Biochemist: The target is a tetratricopeptide repeat-containing protein from Pseudoalteromonas, with this sequence: MGPKMLLSSLGVMLTTLMSPAELFAALNELKELNKRSPHQAISYYQNIVSQIPSSPSTGSMELHLAGMEAAIRTDRPKLINTALNIASQYDWVASTTHGEFNIFVPMAIYHRRTGDYSYAEYLNKCALNWAKSEQQLSKVVSNLSVIYRYTEQHSKAIELLKEQLEVVSKKSVKAGLYNNLGNFYQLQNRYVEAKSVYKKAFLIHSMNNNTFLSSSVGLNLLKTMITTSNWSDFSRFMPAVSKFVEQSEHPDFIAYLYWQNLIVSVKHQGKTLLPEQVNTLKKSMPLLNATEVSPSITEFVNLLAHSELSKAWQATINSSPKPVKEKTIKRISVSLPCAKTSKP

The starting minibinder is: MSLKKVVQQMILKILAAFLVLNDESDAETVKEVERLLDEYYEAIVNGDDPEPTYRKLRRFVKKNFPGVIEEFEKFIKKLKKVVEKYKKEEE

Folding the sequences together gives this model.
Amino acid sequence: MGPKMLLSSLGVMLTTLMSPAELFAALNELKELNKRSPHQAISYYQNIVSQIPSSPSTGSMELHLAGMEAAIRTDRPKLINTALNIASQYDWVASTTHGEFNIFVPMAIYHRRTGDYSYAEYLNKCALNWAKSEQQLSKVVSNLSVIYRYTEQHSKAIELLKEQLEVVSKKSVKAGLYNNLGNFYQLQNRYVEAKSVYKKAFLIHSMNNNTFLSSSVGLNLLKTMITTSNWSDFSRFMPAVSKFVEQSEHPDFIAYLYWQNLIVSVKHQGKTLLPEQVNTLKKSMPLLNATEVSPSITEFVNLLAHSELSKAWQATINSSPKPVKEKTIKRISVSLPCAKTSKP
Amino acid sequence: MSLKKVVQQMILKILAAFLVLNDESDAETVKEVERLLDEYYEAIVNGDDPEPTYRKLRRFVKKNFPGVIEEFEKFIKKLKKVVEKYKKEEE
């Protein structure tokens, strides 16, 4: 029961604007809610929006950006428009570092999620023009890679990734670009090139003690060797990749490597699957279906031609949530300049 | 983190570098490097003199992977420094 309740009983509701310290506290709370519960985040933003000062500051700008994120995650177009209209004003964009980038990126994500892939691509390219750090560049390239995979524009992805490799100096960012490049080379059946760039990523992650990424890229590398029946290279790399996978303790990686080793056992060594091996493979199917390696499992099931595994895998795929069909949604236009103006 | 785990991680780095930097070795030659690395690892963690196993490993690397010998010796110098630090802290 604060002074606010007493003032409201006088017949006038007064809204108290947040101080700079209160803006900082609200921003931290909203960011945490966005991580845990977007629905609570958007409710929190709606409850505080009238208390955000109408003049631009770093704190007030960042609050509207975080509110826009919550609105995007909860698919609230009217709230997206409200936050965007405030945040895209010139003095608001100028009130924070990376203002244009921080608008283009979330709006590109929104349009990708609603199926406007051409506009999502455009917005991501605008974000790329505004990127100032290699981490920002890596985020945008990752977002574009998703769009190019969904729209089967593999040559565009390869061109982009190669261009970015020429301008990036940070090894950790290069490793991510090499892995993405390998994924697209594989989609084009360019397995020699895929293997080469996966090796580069594998070395960088291994030297950085990144067990998770060493395992992920190492498994991509091993998969390429299975696809090309390069059993000698598989034998060379599998022991080291296996050690990374064991250290990761990641159930997805452990299960995927188990599949790979059994594929090699059957296809290279001519062995027959034991009943306990079949059961282990079946048990792993829901786990692996939820990951990006699901197409590889489809390939492995087809290679094994085992009726029980084929039936179980089909049942697993059929029980998955159907992809959201593309809907006709009105585009939410971003009026900001797509690139910085050139100097005279 | 234990001495065993740190040494295992550094040995795995060395093996990963061998695999990537020397595309022309066959799987049997790589398995021998891995075996020699494991012998070196065991000498370190068991408190045995690691120099005989290091010399055997270095000779094999120099003979079979001459293009990576400089990077190999760089990694071993780092490993020796880490092991010395951990042994001092246990005292």

Structural biologist: Every structure and binding outcome here comes from computation, not measurement.

Biochemist: What does L12A do to the binder?

Structural biologist: Its predicted effect is negative. Leu12, in the binder's first helix, rests against the target's Ala240, Lys243 and Phe244. Alanine removes most of that nonpolar side chain, but this design cannot be placed reliably on the target, so lost packing is only a possible explanation. The starting sequence remains the baseline, the best design so far.

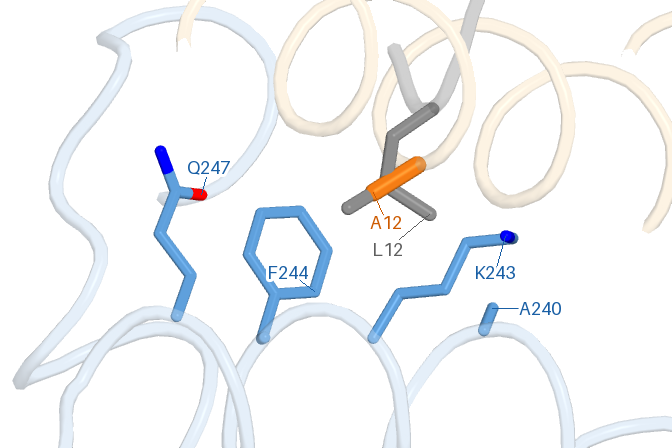
L12A is shown near target Ala240, Lys243, Phe244 and Gln247, with the old side chain gray, the new one orange and target residues blue. Throughout, dashed lines are the polar contacts of just the one model drawn; the description keeps to bonds found in a majority of the models.

Biochemist: How about N22D/V30Q?

Structural biologist: The pair has a negative predicted effect and is dropped. The binder's loop residue Asn22 makes a backbone hydrogen bond to target Arg236, and Val30, in its second helix, lies against the same arginine. The edits add a charge and replace a nonpolar contact with a polar side chain. Either could disturb the fit around Arg236, though the new arrangement is uncertain.

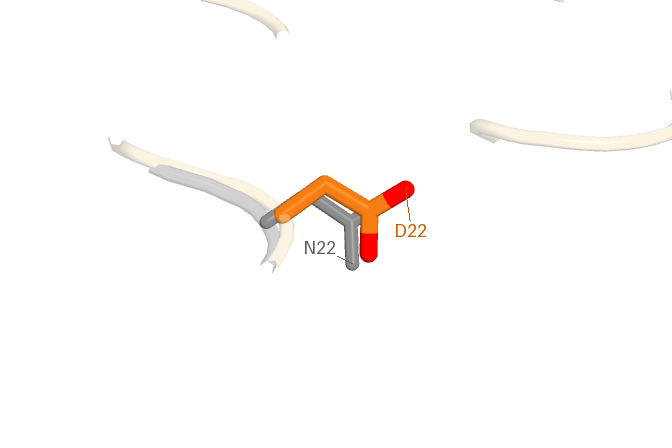
The N22D edit is shown, with no target residue close enough to be drawn.

Biochemist: What happens with D23E?

Structural biologist: The predicted effect is neutral, so the baseline stands. Asp23, in the binder's loop, only grazes target Lys199 and Arg236. Glutamate offers the same charge with a longer reach, yet its contact is just as marginal.

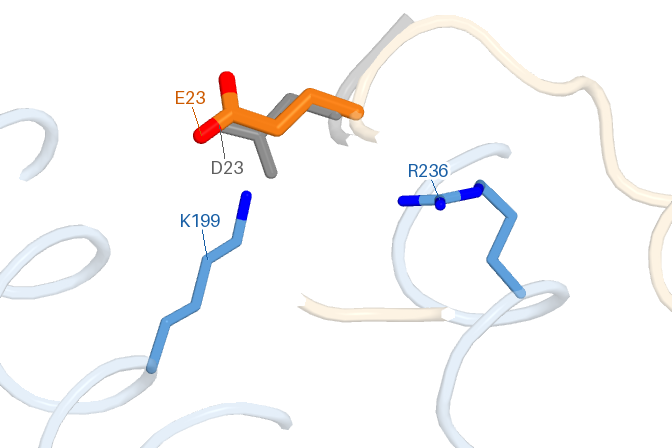
D23E is shown beside target Lys199 and Arg236.

Biochemist: And A17M/D23S?

Structural biologist: Here the prediction is negative, and neither edit is kept. Ala17, in the binder's first helix, has only a glancing contact with target Leu203, as binder Asp23 does with target Lys199 and Arg236. No dependable complex emerges after the edits. Extra bulk at 17 or the loss of an acid near two basic residues could be responsible.

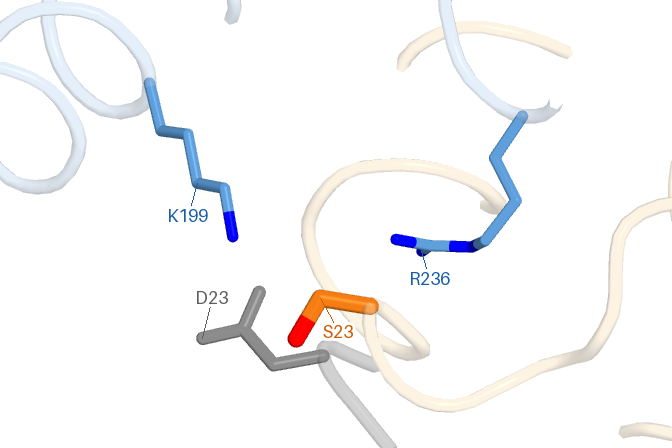
D23S is shown with target Lys199 and Arg236.

Biochemist: What comes of A16G/S25A?

Structural biologist: A strongly negative predicted effect, which leaves the baseline alone. The binder's Ala16, in the first helix, sits against target Phe202, while its loop residue Ser25 forms a backbone hydrogen bond to target Arg236. Glycine removes a contacting methyl group and tends to loosen helices, and alanine takes a hydroxyl from the loop. Both are plausible costs, but the design has no clear placement and the edits are not tested separately.

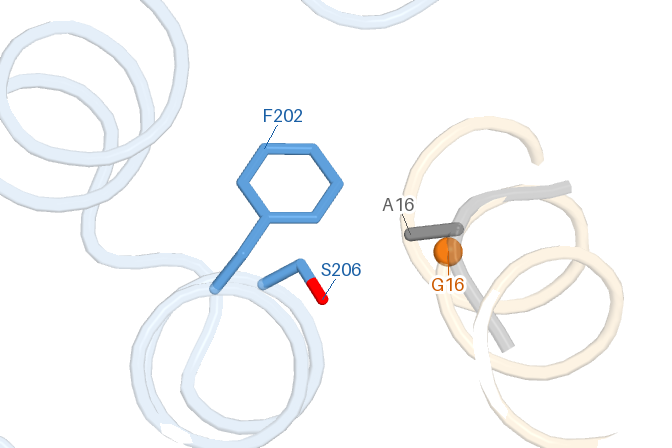
A16G is shown near target Phe202 and Ser206.

Biochemist: How does L12I/D23Q fare?

Structural biologist: Its predicted effect is also strongly negative, and it is set aside. Isoleucine branches closer to the backbone than leucine, which may alter how binder position 12 meets target Ala240, Lys243 and Phe244. Glutamine removes the loop's charge near target Lys199 and Arg236. Without a trustworthy complex, I cannot assign the loss to either.

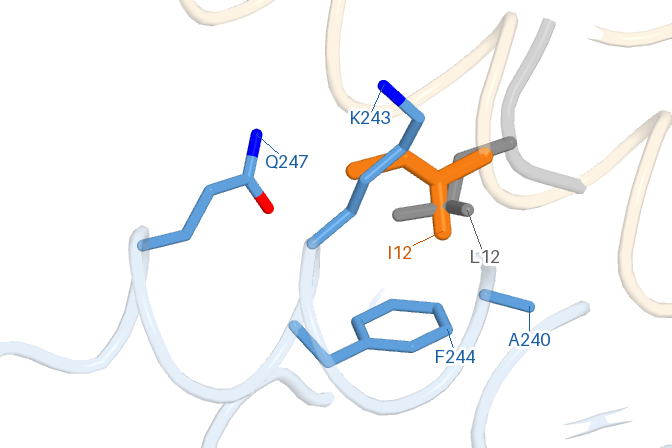
L12I is shown among target Ala240, Lys243, Phe244 and Gln247.

Biochemist: What about Q8S/K13S?

Structural biologist: The predicted effect is positive, and this design becomes the baseline. Both positions are in the binder's first helix. Gln8 has no consistent partner, whereas Ser8 hydrogen bonds to target Gln247. Binder Lys13 lies against target Met207 and hydrogen bonds to Asn209; Ser13 keeps a bond to Asn209 and adds one to the backbone of target Ser206. Short hydroxyl side chains seem to suit these polar partners, although neither edit can take the credit alone.

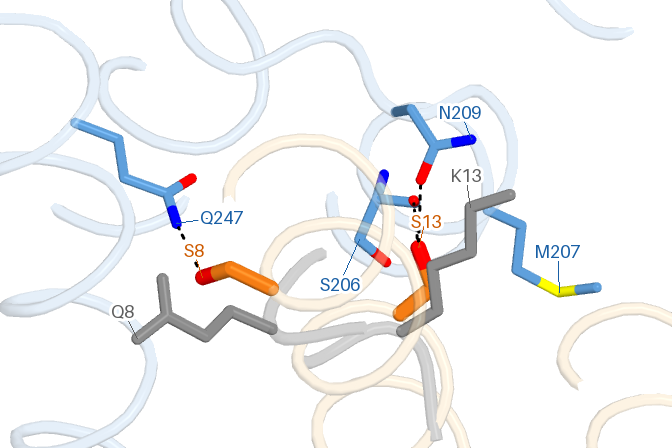
Q8S/K13S is shown with target Ser206, Met207, Asn209 and Gln247.

Biochemist: What does L19V do on that baseline?

Structural biologist: It has a positive predicted effect and is carried forward with the two serines. Like leucine, valine at this first-helix position makes a backbone hydrogen bond to target Arg236 and nestles against Arg236 and Phe237. The difference appears nearby, where binder Leu15 gains contact with target Lys243. Perhaps the shorter nonpolar side chain lets the helix settle more snugly.

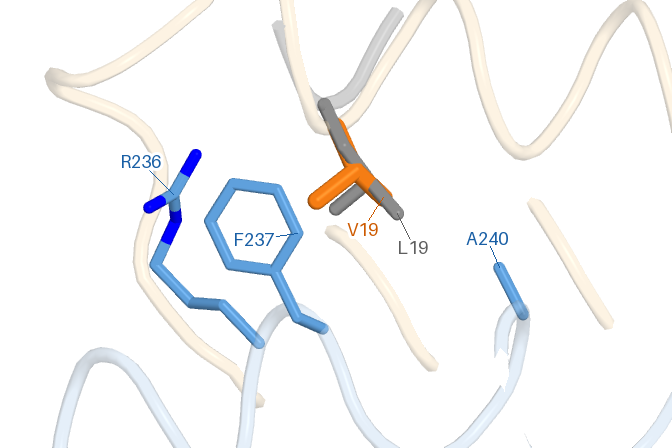
L19V is shown beside target Arg236, Phe237 and Ala240.

Biochemist: And Q9M?

Structural biologist: The prediction is essentially unchanged, so glutamine stays. Gln9, in the binder's first helix, skims target Asn209, Thr211 and Gln247. Methionine makes fuller contact with Asn209, but a nonpolar side chain may gain little from lying against a polar amide.

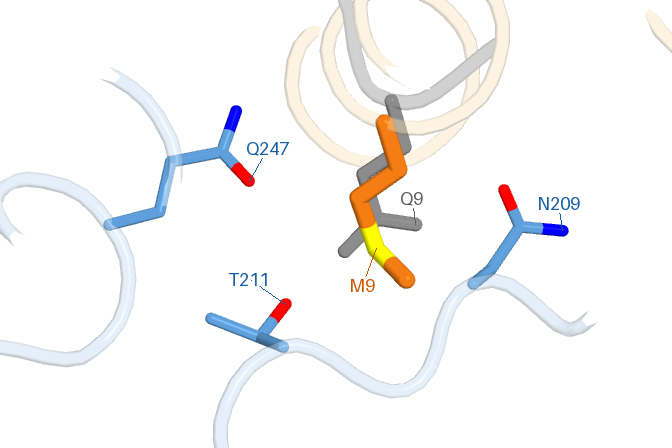
Q9M is shown near target Asn209, Thr211 and Gln247.

Biochemist: What is the result of L21V?

Structural biologist: The effect is predicted to be negative, and leucine is retained. Leu21, in the binder's first helix, just reaches target Leu203, while valine has no consistent target contact. So faint a contact may not explain the whole loss; valine's weaker preference for helices could contribute.

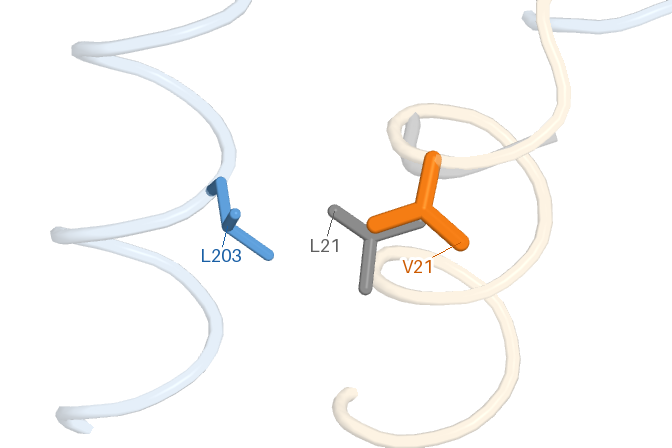
L21V is shown with target Leu203.

Biochemist: How does A17I turn out?

Structural biologist: This edit is predicted to have a negative effect and is not kept. Binder Ala17 only brushes target Leu203 and Met207, and isoleucine presses against both. Elsewhere, however, binder Ser13 loses its baseline contact with target Met207, and binder Leu15 loses target Lys243. The added bulk may shift the helix, gaining local packing at the expense of the wider fit.

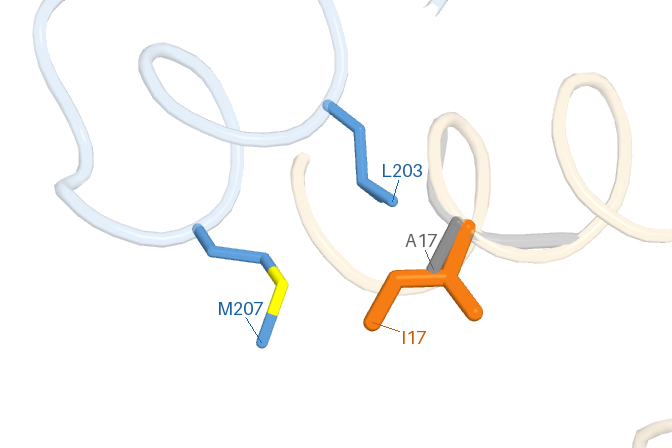
A17I is shown beside target Leu203 and Met207.

Biochemist: What about A16K/V19W?

Structural biologist: The predicted effect is large and negative, so the baseline holds. Binder Ala16 meets target Phe202, and binder Val19 meets target Arg236 and Phe237. The edits put a long charged chain and a bulky ring system where compact nonpolar groups face those aromatics. Crowding or burial of charge is a reasonable guess, as the prediction settles on no convincing complex.

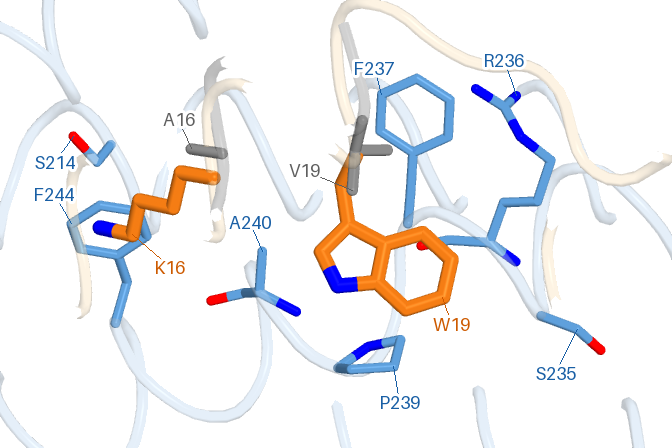
A16K/V19W is laid onto the earlier design's pose, with target residues including Arg236, Phe237, Ala240 and Phe244.

Biochemist: What happens with V20F?

Structural biologist: That gives a strongly negative predicted effect, and valine stays. In the baseline, Val20 of the binder's first helix fits against target Lys199, Phe202 and Leu203. The phenylalanine design cannot be positioned with any certainty. Since both residues are hydrophobic and this is the only edit, size or shape is the likely problem.

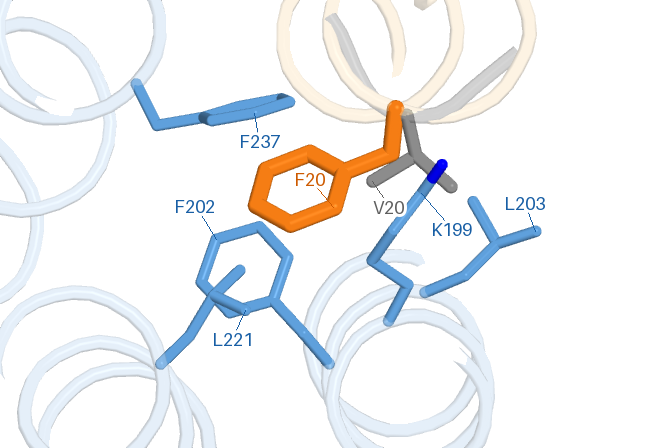
V20F is shown among target Lys199, Phe202, Leu203, Leu221 and Phe237.

Biochemist: And S13H?

Structural biologist: It is neutral in the prediction, so serine remains. Binder Ser13 hydrogen bonds to target Asn209 and the Ser206 backbone, and touches Met207. Histidine instead bonds to Ser206 and the Met207 backbone, resting against both residues. Meanwhile, binder Leu12 gains contact with target Gln247, but it and binder Leu15 lose target Ala240. The gains and losses appear to cancel.

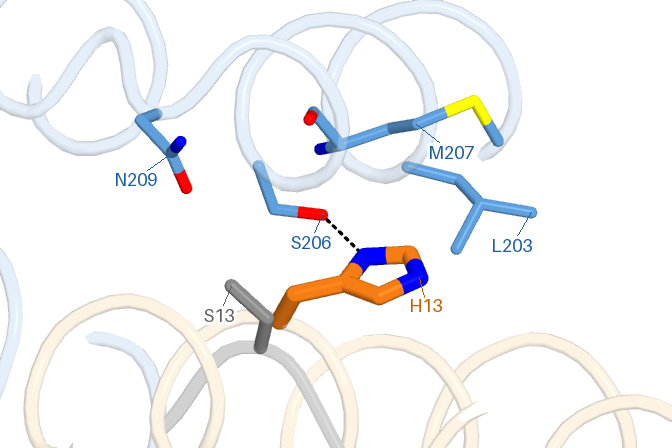
S13H is shown with target Leu203, Ser206, Met207 and Asn209.

Biochemist: What does N22F/S25Y do?

Structural biologist: Its predicted effect is strongly negative, and both edits are discarded. The binder's Asn22 and Ser25 each hold target Arg236 through a backbone hydrogen bond. Such bonds depend on the loop's shape, which two large aromatics could distort. That remains an inference, because the new contacts cannot be read reliably.

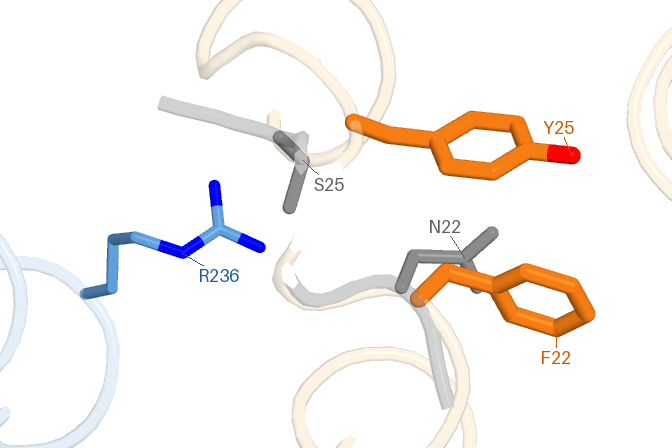
N22F/S25Y is shown near target Arg236.

Biochemist: How does L12A fare on the current baseline?

Structural biologist: The predicted effect is strongly positive, making this the new baseline. Binder Ala12 gives up leucine's contact with target Ala240 but still meets Lys243 and Phe244. The binder's Ser8 adds a backbone hydrogen bond to target Gln247, its Gln9 bonds to target Thr211, and its Leu15 reaches target Pro239, although its Ser13 loses contact with target Met207.

The same edit is negative in the starting sequence, so its value depends on Q8S/K13S/L19V, or some subset of them. With those side chains already shortened, trimming position 12 may let the helix seat more closely.

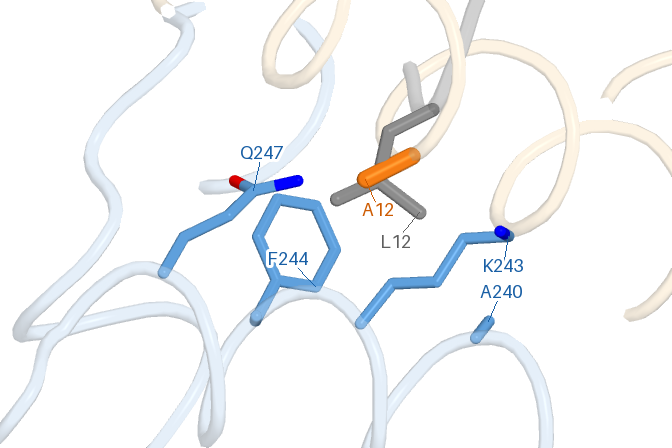
L12A is shown beside target Ala240, Lys243, Phe244 and Gln247.

Biochemist: What about E34S?

Structural biologist: The predicted effect is neutral, and glutamate is kept. Glu34, in the binder's second helix, lies against target Pro239 and Lys243 and forms a salt bridge with the lysine. Serine hardly reaches either, while binder Ala16 gains contact with target Phe244. That gain may compensate, or the salt bridge may simply contribute little.

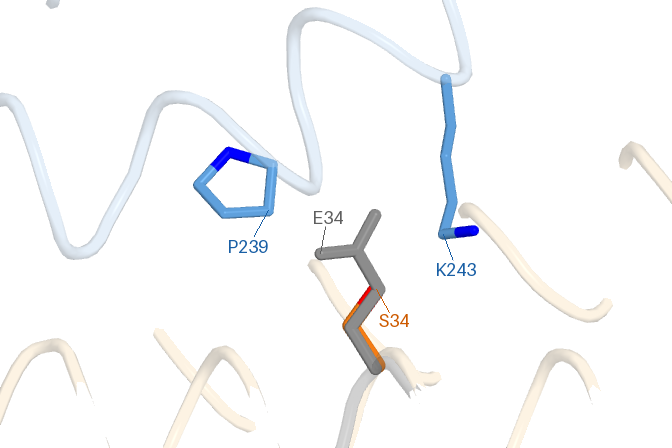
E34S is shown with target Pro239 and Lys243.

Biochemist: Which design is best overall?

Structural biologist: The one carrying Q8S/L12A/K13S/L19V, whose predicted effect relative to the start is strongly positive. Its sequence is: MSLKKVVSQMIASILAAFVVLNDESDAETVKEVERLLDEYYEAIVNGDDPEPTYRKLRRFVKKNFPGVIEEFEKFIKKLKKVVEKYKKEEE

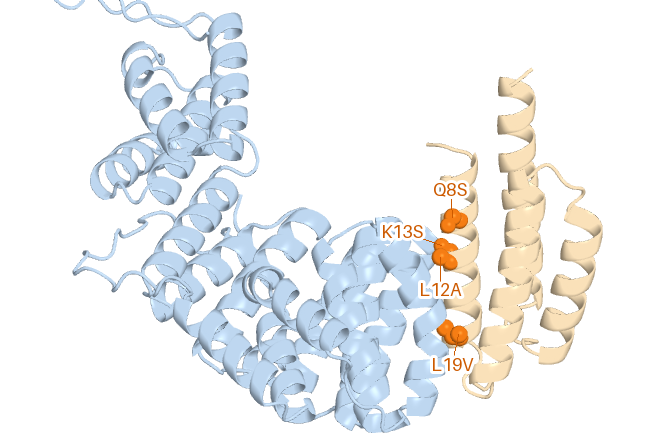
The whole final complex is shown with the target pale blue, the binder pale orange and the side chains that differ from the start as orange spheres.

Biochemist: So what does this target want from a binder?

Structural biologist: The predictions favor a first helix with a compact nonpolar face. In the confidently modelled final complex, binder Ala12, Leu15 and Val19 cover the target's Phe237, Pro239, Ala240, Lys243 and Phe244, while binder Ala16, Val20 and Leu21 cover its Lys199, Phe202 and Leu203. Beside that patch, binder Ser8, Gln9 and Ser13 hydrogen bond to target Gln247, Thr211, Ser206 and Asn209, though methionine at 9 and histidine at 13 are tolerated where tried.

In the binder's loop, the predictions favor small polar residues, with Asn22 and Ser25 holding target Arg236, and an acid at 23, which in the final design pairs with target Lys199. The second helix adds Ala27 and Val30 against target Ser235 and Arg236, plus salt bridges from Glu34 and Asp38 to target Lys243, of which the first appears dispensable.

They disfavor added bulk at binder positions 17 and 20 and shortening Leu21 to valine. On the less direct evidence of paired edits, they also disfavor glycine or lysine at 16, tryptophan at 19, aromatics in the loop and loss of the acid at 23. Alanine at 12 is favored only in the design whose neighboring side chains are also shortened, so the residues on this helix face are best chosen together.